Side-chain preferences of a minibinder against a Lactobacillaceae toxin

The target is a toxin from Lactobacillaceae, or possibly one domain of it, with this sequence: MPHYQLTQQSRFKKHLKQLLQAGRFTQNDFEQVTNYLKTGDPLPEKYDDHVIKSRKPDRALFIKGSWLLIYRVEDLTVRLLDVGRHGDI

The starting design is a helical minibinder of 92 residues: MESKDDILDEFFDRVFAELSEEKTFAAFGRMLDYMAEHGVNPALIAEFKAEAAGGDPWTQRKGIRVVARSMTDEQFEEFFRFALELFEEYRQ

Co-folded model of the target and the binder:
């Protein structure tokens, strides 16, 4: 199975910290998702992983509730671009 | 040819633009109920309903998108007609 390198942009790191501190989702919620992204294993349907049509090739999935993780796959790197509430981003 | 995701996303955009958050949550709740009552993955619907229990229509939207993918074309057509009638009901 291919393994992907994950990188986090500064905006992503800042927002992730804020959302974790506010209790919007847990570190475990986040790690479950990033484990799938690292291994390239298929994401369960509940995460609603999909291409953002207005931002191709960027993809979005829901970590939990309405909290979106936006990312882009380039070669063997997954770039974590942003995290926030659907409707705000 | 538009996908189910595309059709639903356009519908969701209209609903969020025209209905209050309270009415949106109520309408999306009835859409989830419709799907469960018609045997469309009721266990997964229950999970999304629990996740949305705080009153979050965006979580309901996610659930509707995901569950609708398991519908036949025929089921989706009937479901979407119900959704459109519901939207008209709440717009009044």
């Amino acid at each position: 199975m291919p393994h992907y390198q994950l990188t986090q942009q500064s905006r992503f790191k800042k927002h992730l910290k804020q959302l974790l501190q506010a209790g919007r989702f847990t570190q475990n919620d986040f790690e479950q998702v990033t484990n799938y992204l690292k291994t390239g294993d298929p994401l369960p349907e509940k995460y609603d992983d999909h291409v953002i049509k207005s931002r191709k090739p960027d993809r979005a999935l829901f970590i939990k509730g309405s909290w979106l993780l936006i990312y882009r796959v380039e070669d063997l790197t997954v770039r974590l671009l942003d995290v926030g509430r659907h409707g705000d981003i | 040819m538009e996908s189910k995701d595309d059709i639903l996303d356009e519908f969701f955009d209209r609903v969020f633009a025209e209905l209050s958050e309270e009415k949106t949550f109520a309408a999306f709740g009835r859409m989830l109920d419709y799907m469960a009552e018609h045997g469309v993955n009721p266990a997964l619907i229950a999970e999304f309903k629990a996740e949305a229990a705080g009153g979050d229509p965006w979580t309901q939207r996610k659930g509707i998108r995901v569950v609708a993918r398991s519908m036949t074309d025929e089921q989706f057509e009937e479901f979407f007609r119900f959704a459109l009638e519901l939207f008209e009901e709440y717009r009044q």

The site on the toxin comprises E45 and K46 in a helix, F62, K64 and R85 in strands, and D48, H50, K53, G65, S66 and H86 in loops. All structures and binding outcomes described here are computed predictions, not measurements. Each mutant is compared with the template, the best design so far, from which it is made.

For R61M, in helix 4 of the binder, the predicted binding outlook is strongly negative. The arginine only grazes target H86, yet the methionine mutant cannot be placed reliably on the toxin. So light a contact does not explain so large a loss.

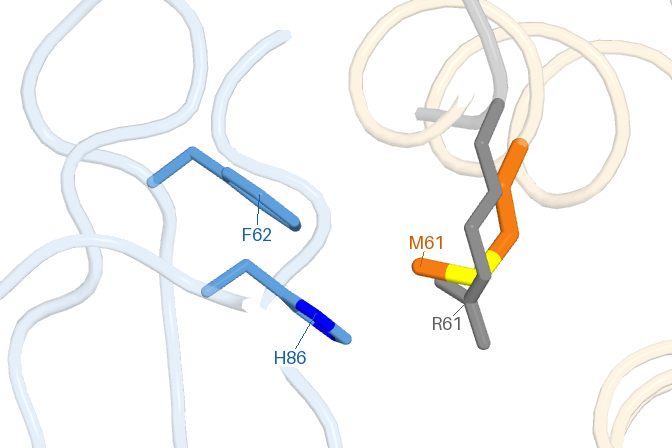
R61M near target F62 and H86, with the old side chain in gray, the new one in orange and target residues in blue. Only one of the repeated predictions is pictured each time, with dashes for its possible hydrogen bonds; only those that persist from model to model count as bonds in the text.

What W58D/K62R is predicted to do to binding is weaken it sharply. In binder helix 4, W58 rests against target H86 and G87, while K62 lies against target F62 and hydrogen-bonds to the backbone of target G65. The mutant has no dependable bound arrangement, and either mutation could be responsible.

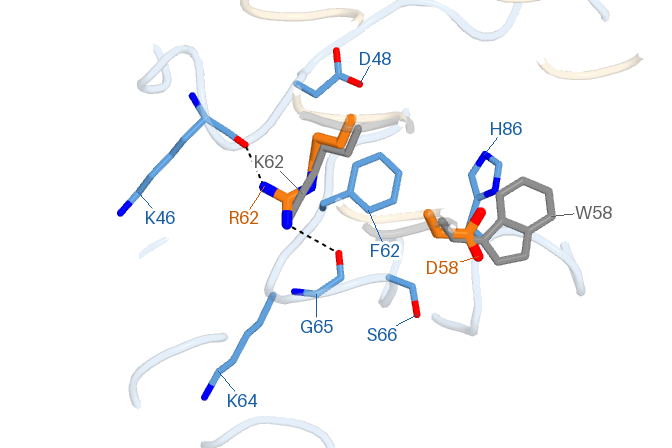
W58D/K62R with target K46, D48, F62, K64, G65, S66 and H86.

E51R, in binder helix 3, greatly weakens modelled binding. The glutamate sits against target G65 and hydrogen-bonds to its backbone, whereas arginine yields no convincing complex. A longer, positive side chain probably cannot take over that bond.

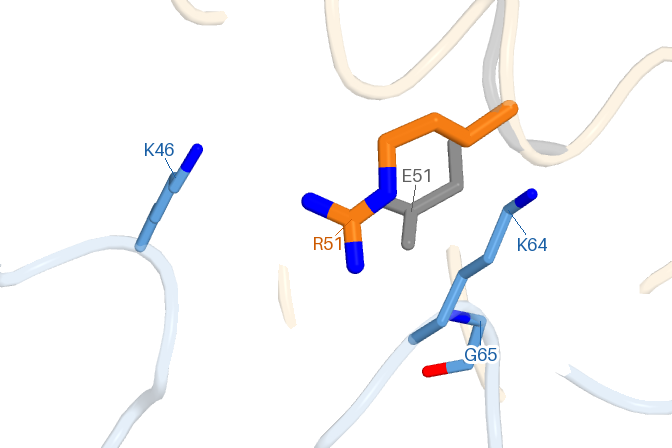
E51R laid onto the template's pose, beside target K46, K64 and G65.

For T59V, in binder helix 4, the predicted outlook is positive. Threonine touches target G65 and hydrogen-bonds to the backbone of target S66. Valine gives up the bond and packs against both residues, which suggests that a close fit to this loop is worth more than the hydroxyl. The mutant becomes the template.

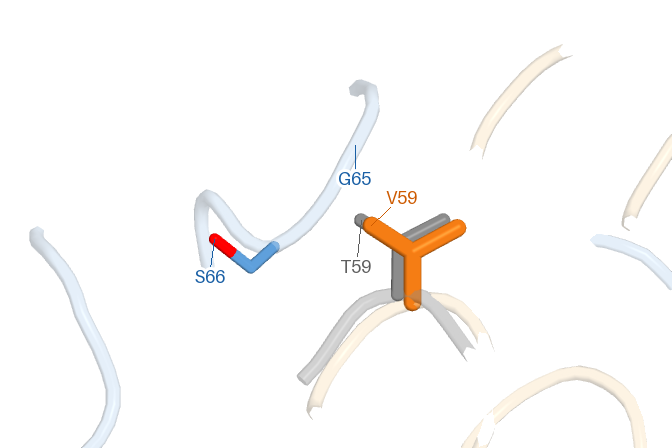
T59V beside target G65 and S66.

The expected effect of E10A/W58L is to strengthen binding. Binder position 10, in helix 1, has no lasting target contact before or after. At binder position 58, the template's tryptophan lies against target H86, while leucine reaches target S66, R85 and H86, and binder R61 now also settles against that histidine. The smaller hydrophobic side chain may fit better, but neither mutation is tested alone. Both are carried forward.

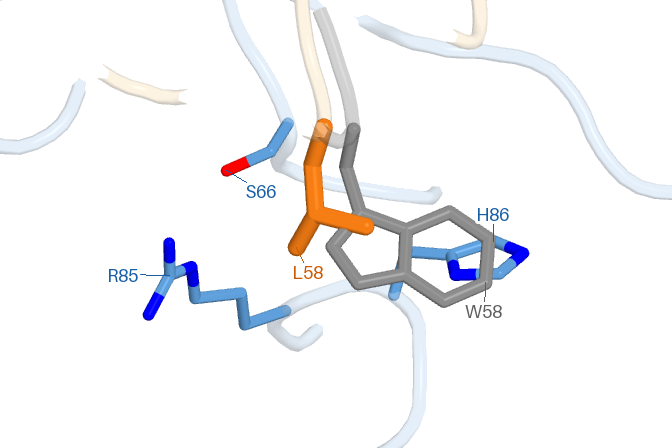
W58L with target S66, R85 and H86.

N41R, in a binder loop, strengthens predicted binding. Asparagine only brushes target E45, whereas arginine forms a salt bridge with it. The extra reach and complementary charge probably account for the gain, and R41 joins the template.

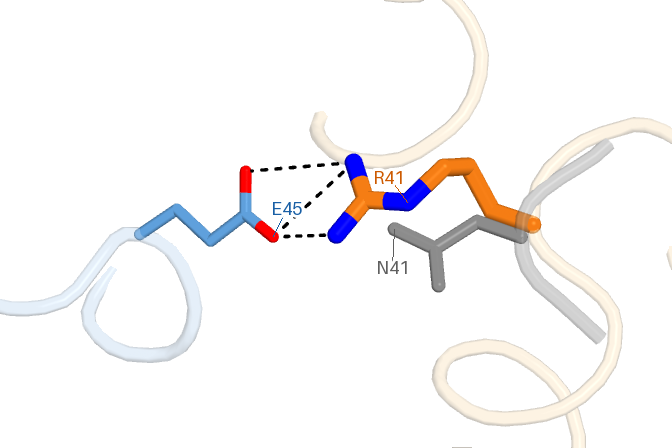
N41R beside target E45.

The computed outlook for K62W is strongly negative. The binder's lysine contacts both target F62 and the backbone of target G65, and with tryptophan no reliable complex emerges. A bulky, rigid ring seems a poor substitute for a slender chain that ends in a hydrogen-bond donor.

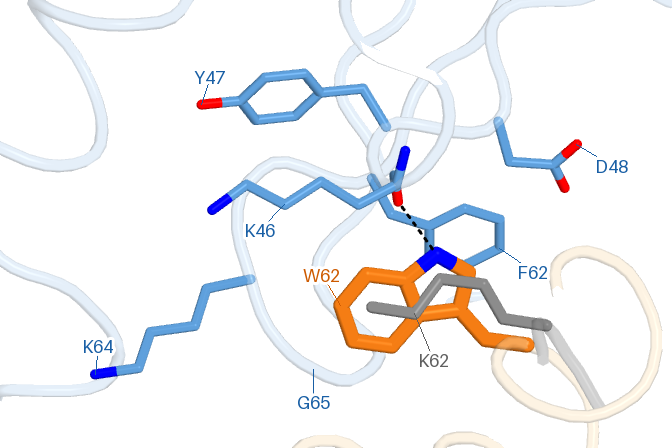
K62W among target K46, Y47, D48, F62, K64 and G65.

What L44H/V66Y does to predicted binding is weaken it severely. Binder L44, in helix 3, rests on target E45, and binder V66, in helix 4, on target E45 and D48. The mutant's placement is uncertain. Rings may crowd a space suited to aliphatic side chains, though the two effects cannot be separated.

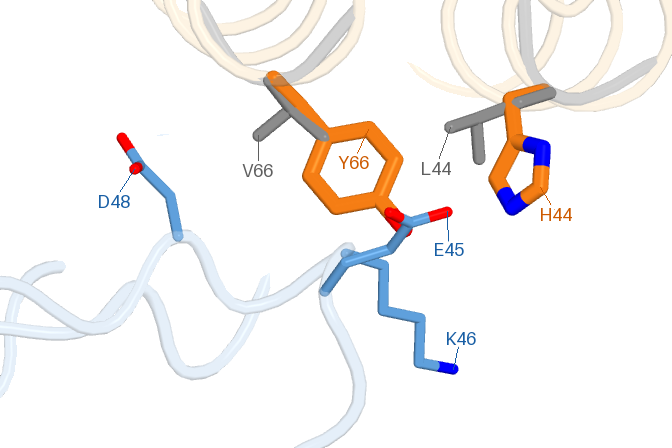
L44H/V66Y laid onto the template's pose, near target E45, K46 and D48.

F48R/R61F in the binder greatly weakens modelled binding. Binder F48, in helix 3, packs against target K46, and binder R61 by now both touches and hydrogen-bonds to target H86. No trustworthy pose remains. Placing a positive charge beside the lysine and losing the bond to the histidine are both plausible causes.

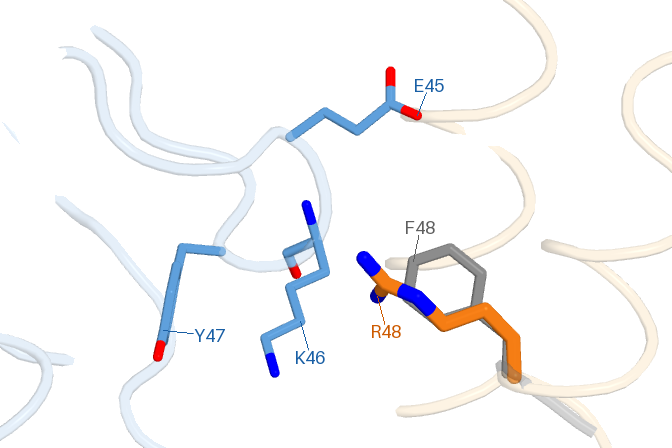
F48R laid onto the template's pose, near target E45, K46 and Y47.

For K62S, the predicted outlook is much poorer binding. The mutant finds no well-defined position, and serine is probably too short to reach target F62 and G65 as lysine does. Taken with K62W, this suggests a need for lysine's combination of length, flexibility and charged tip.

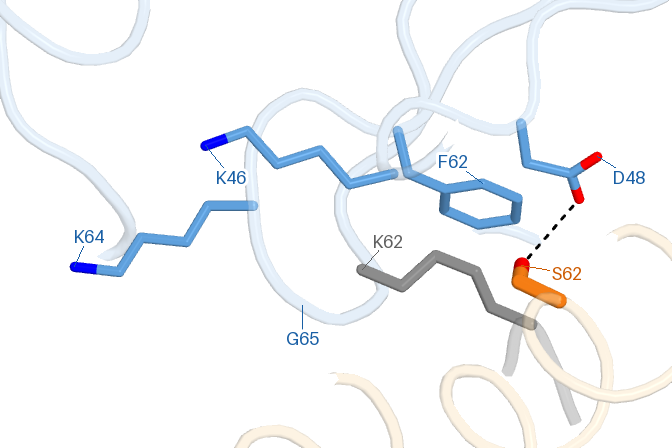
K62S with target K46, D48, F62, K64 and G65.

The computed effect of M35Q/R41F is to weaken binding sharply. Binder M35, in helix 2, has no persistent target contact, while binder R41 pairs with target E45. The mutant cannot be placed with confidence. Phenylalanine cannot keep the salt bridge, but an effect of M35Q on the binder's fold is also possible.

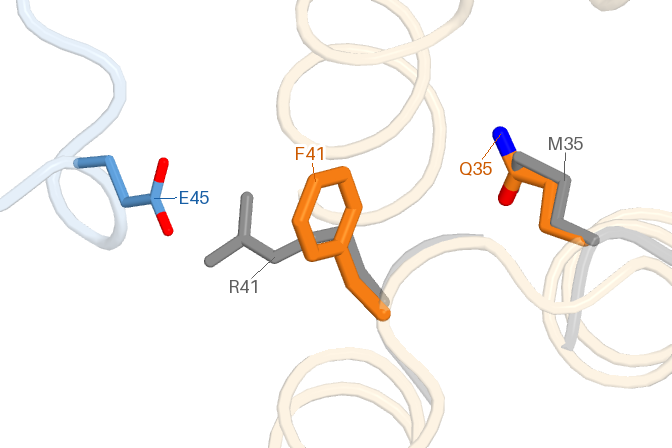
M35Q/R41F laid onto the template's pose, with target E45.

R69Y, in binder helix 4, weakens predicted binding by a wide margin. The arginine forms a salt bridge with target D48, and tyrosine leaves the complex poorly defined, presumably because a neutral ring cannot replace that charge pair.

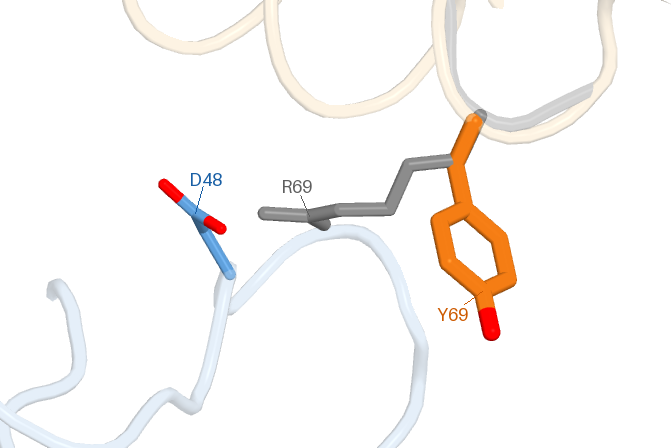
R69Y laid onto the template's pose, beside target D48.

The modelled outlook for R69N is strongly negative. Asparagine holds no stable contact with the toxin, so the bridge to target D48 is lost with nothing in exchange. Polarity without reach or charge appears insufficient.

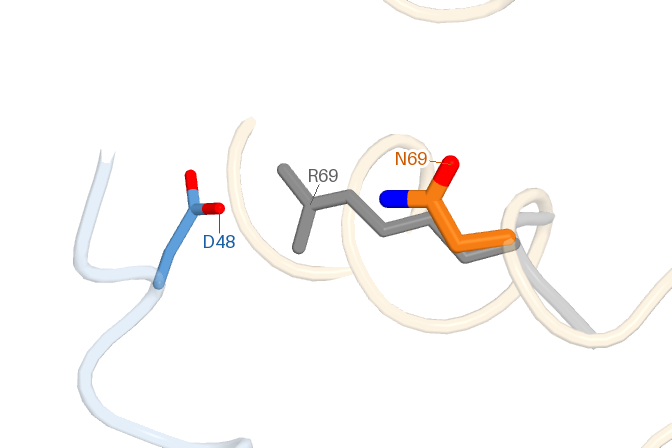
R69N beside target D48.

What D56Q is expected to do to binding is weaken it greatly. From a binder loop, the aspartate hydrogen-bonds to target S66 and forms a salt bridge with target R85. Glutamine keeps neither, suggesting that a short, negative side chain is what serves both partners.

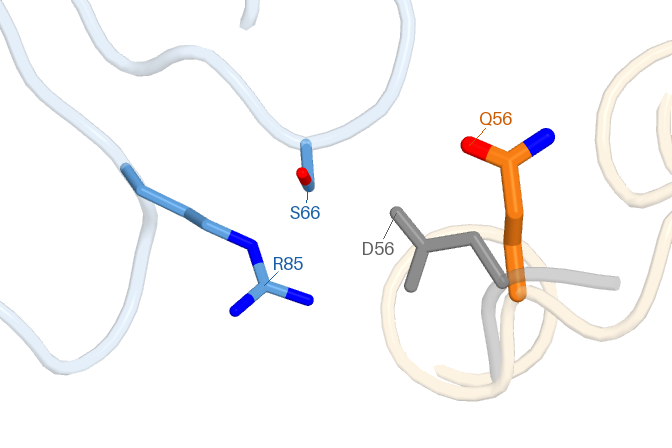
D56Q with target S66 and R85.

R69M in the binder makes predicted binding far weaker. Methionine is long and flexible, yet it replaces the bridge to target D48 with no lasting contact. With three differently shaped neutral residues all faring badly here, positive charge is the likely requirement.

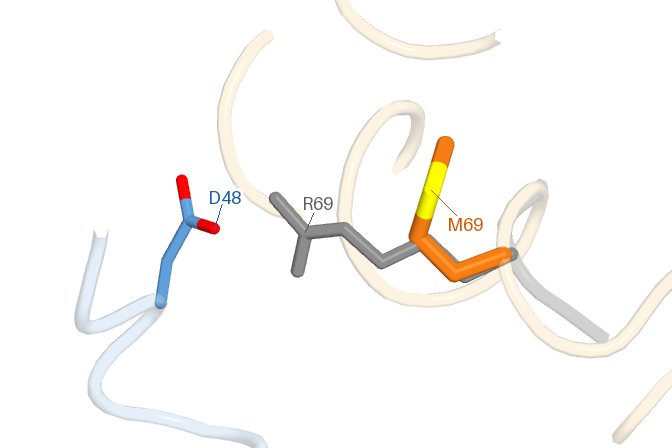
R69M beside target D48.

For D6W, in binder helix 1, the computed outlook is strongly negative. Aspartate forms a salt bridge with target K53, and tryptophan merely packs against it. Touching this lysine appears to be worth much less than matching its charge.

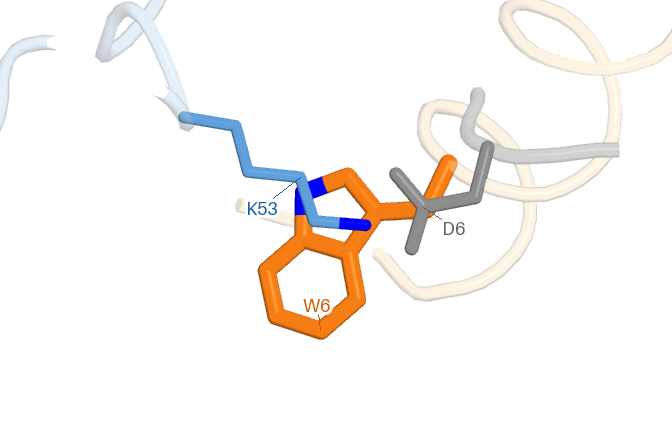
D6W beside target K53.

What G54E does to predicted binding is leave it about as it is. Neither glycine nor glutamate at this binder loop position engages the toxin consistently, which fits the neutral result. The template keeps its glycine.

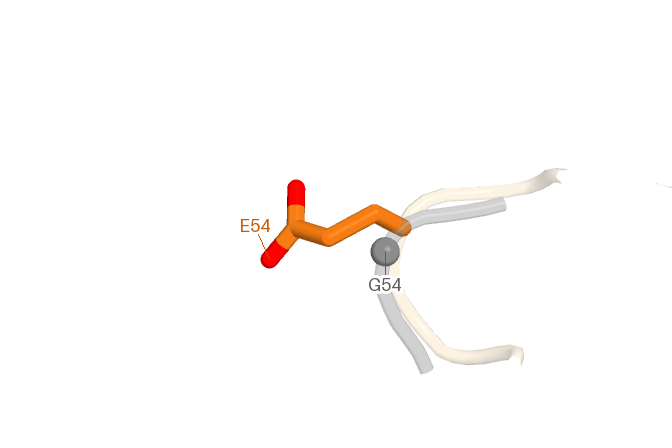
G54E, with no target residue close enough to be drawn.

V59A/R65Y, in binder helix 4, severely weakens modelled binding. Binder V59 lies against target G65, and binder R65 forms a salt bridge with target D48. The mutant has no credible pose. Reduced packing, lost charge or both could be the cause.

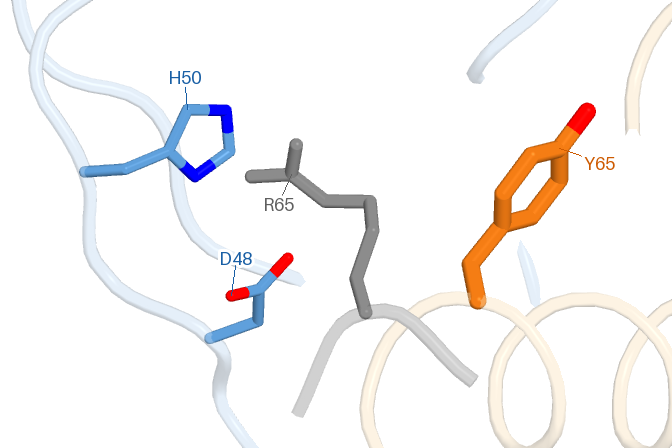
R65Y near target D48 and H50.

The best design overall carries E10A/N41R/W58L/T59V. It is predicted to bind far better than the start, and its interface is modelled with confidence. Its sequence is: MESKDDILDAFFDRVFAELSEEKTFAAFGRMLDYMAEHGVRPALIAEFKAEAAGGDPLVQRKGIRVVARSMTDEQFEEFFRFALELFEEYRQ

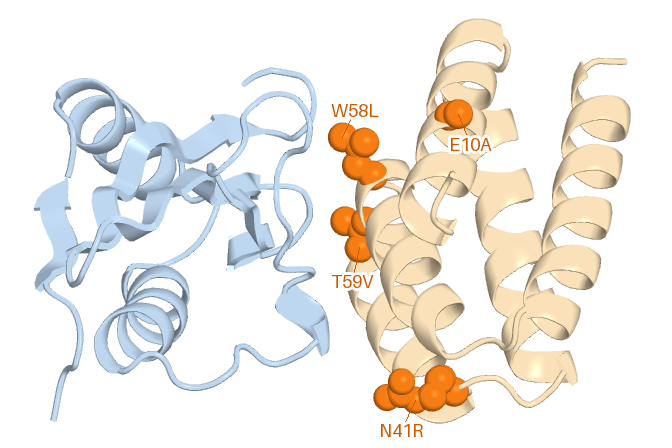
The whole final complex, with the target in pale blue, the binder in pale orange and the side chains that differ from the start as orange spheres.

The predictions favor a binder that matches the charges around this site: arginine at binder position 41 for target E45, arginines at binder positions 65 and 69 for target D48, binder D6 for target K53, and binder D56 for target R85 and S66. They also favor keeping binder E51 and K62, both hydrogen-bonded to the backbone of target G65, and binder R61 against target H86.

Between these polar contacts, the favored packing is hydrophobic and mostly aliphatic. Binder V59 meets target G65, binder L58 covers target S66, R85 and H86, binder L44 and V66 rest on target E45, and binder F48 lies against target K46. Of these, only V59 is supported by a single mutation. The others, like binder R65, are varied only in pairs.

The predictions argue against neutral replacements at binder positions 6, 56, 61 and 69, against reversing the charge at 51, and against either a bulky ring or a very short side chain at 62. Every mutant that introduces an aromatic ring at the interface is predicted to bind far worse, so added bulk looks a poor trade for a well-placed charge.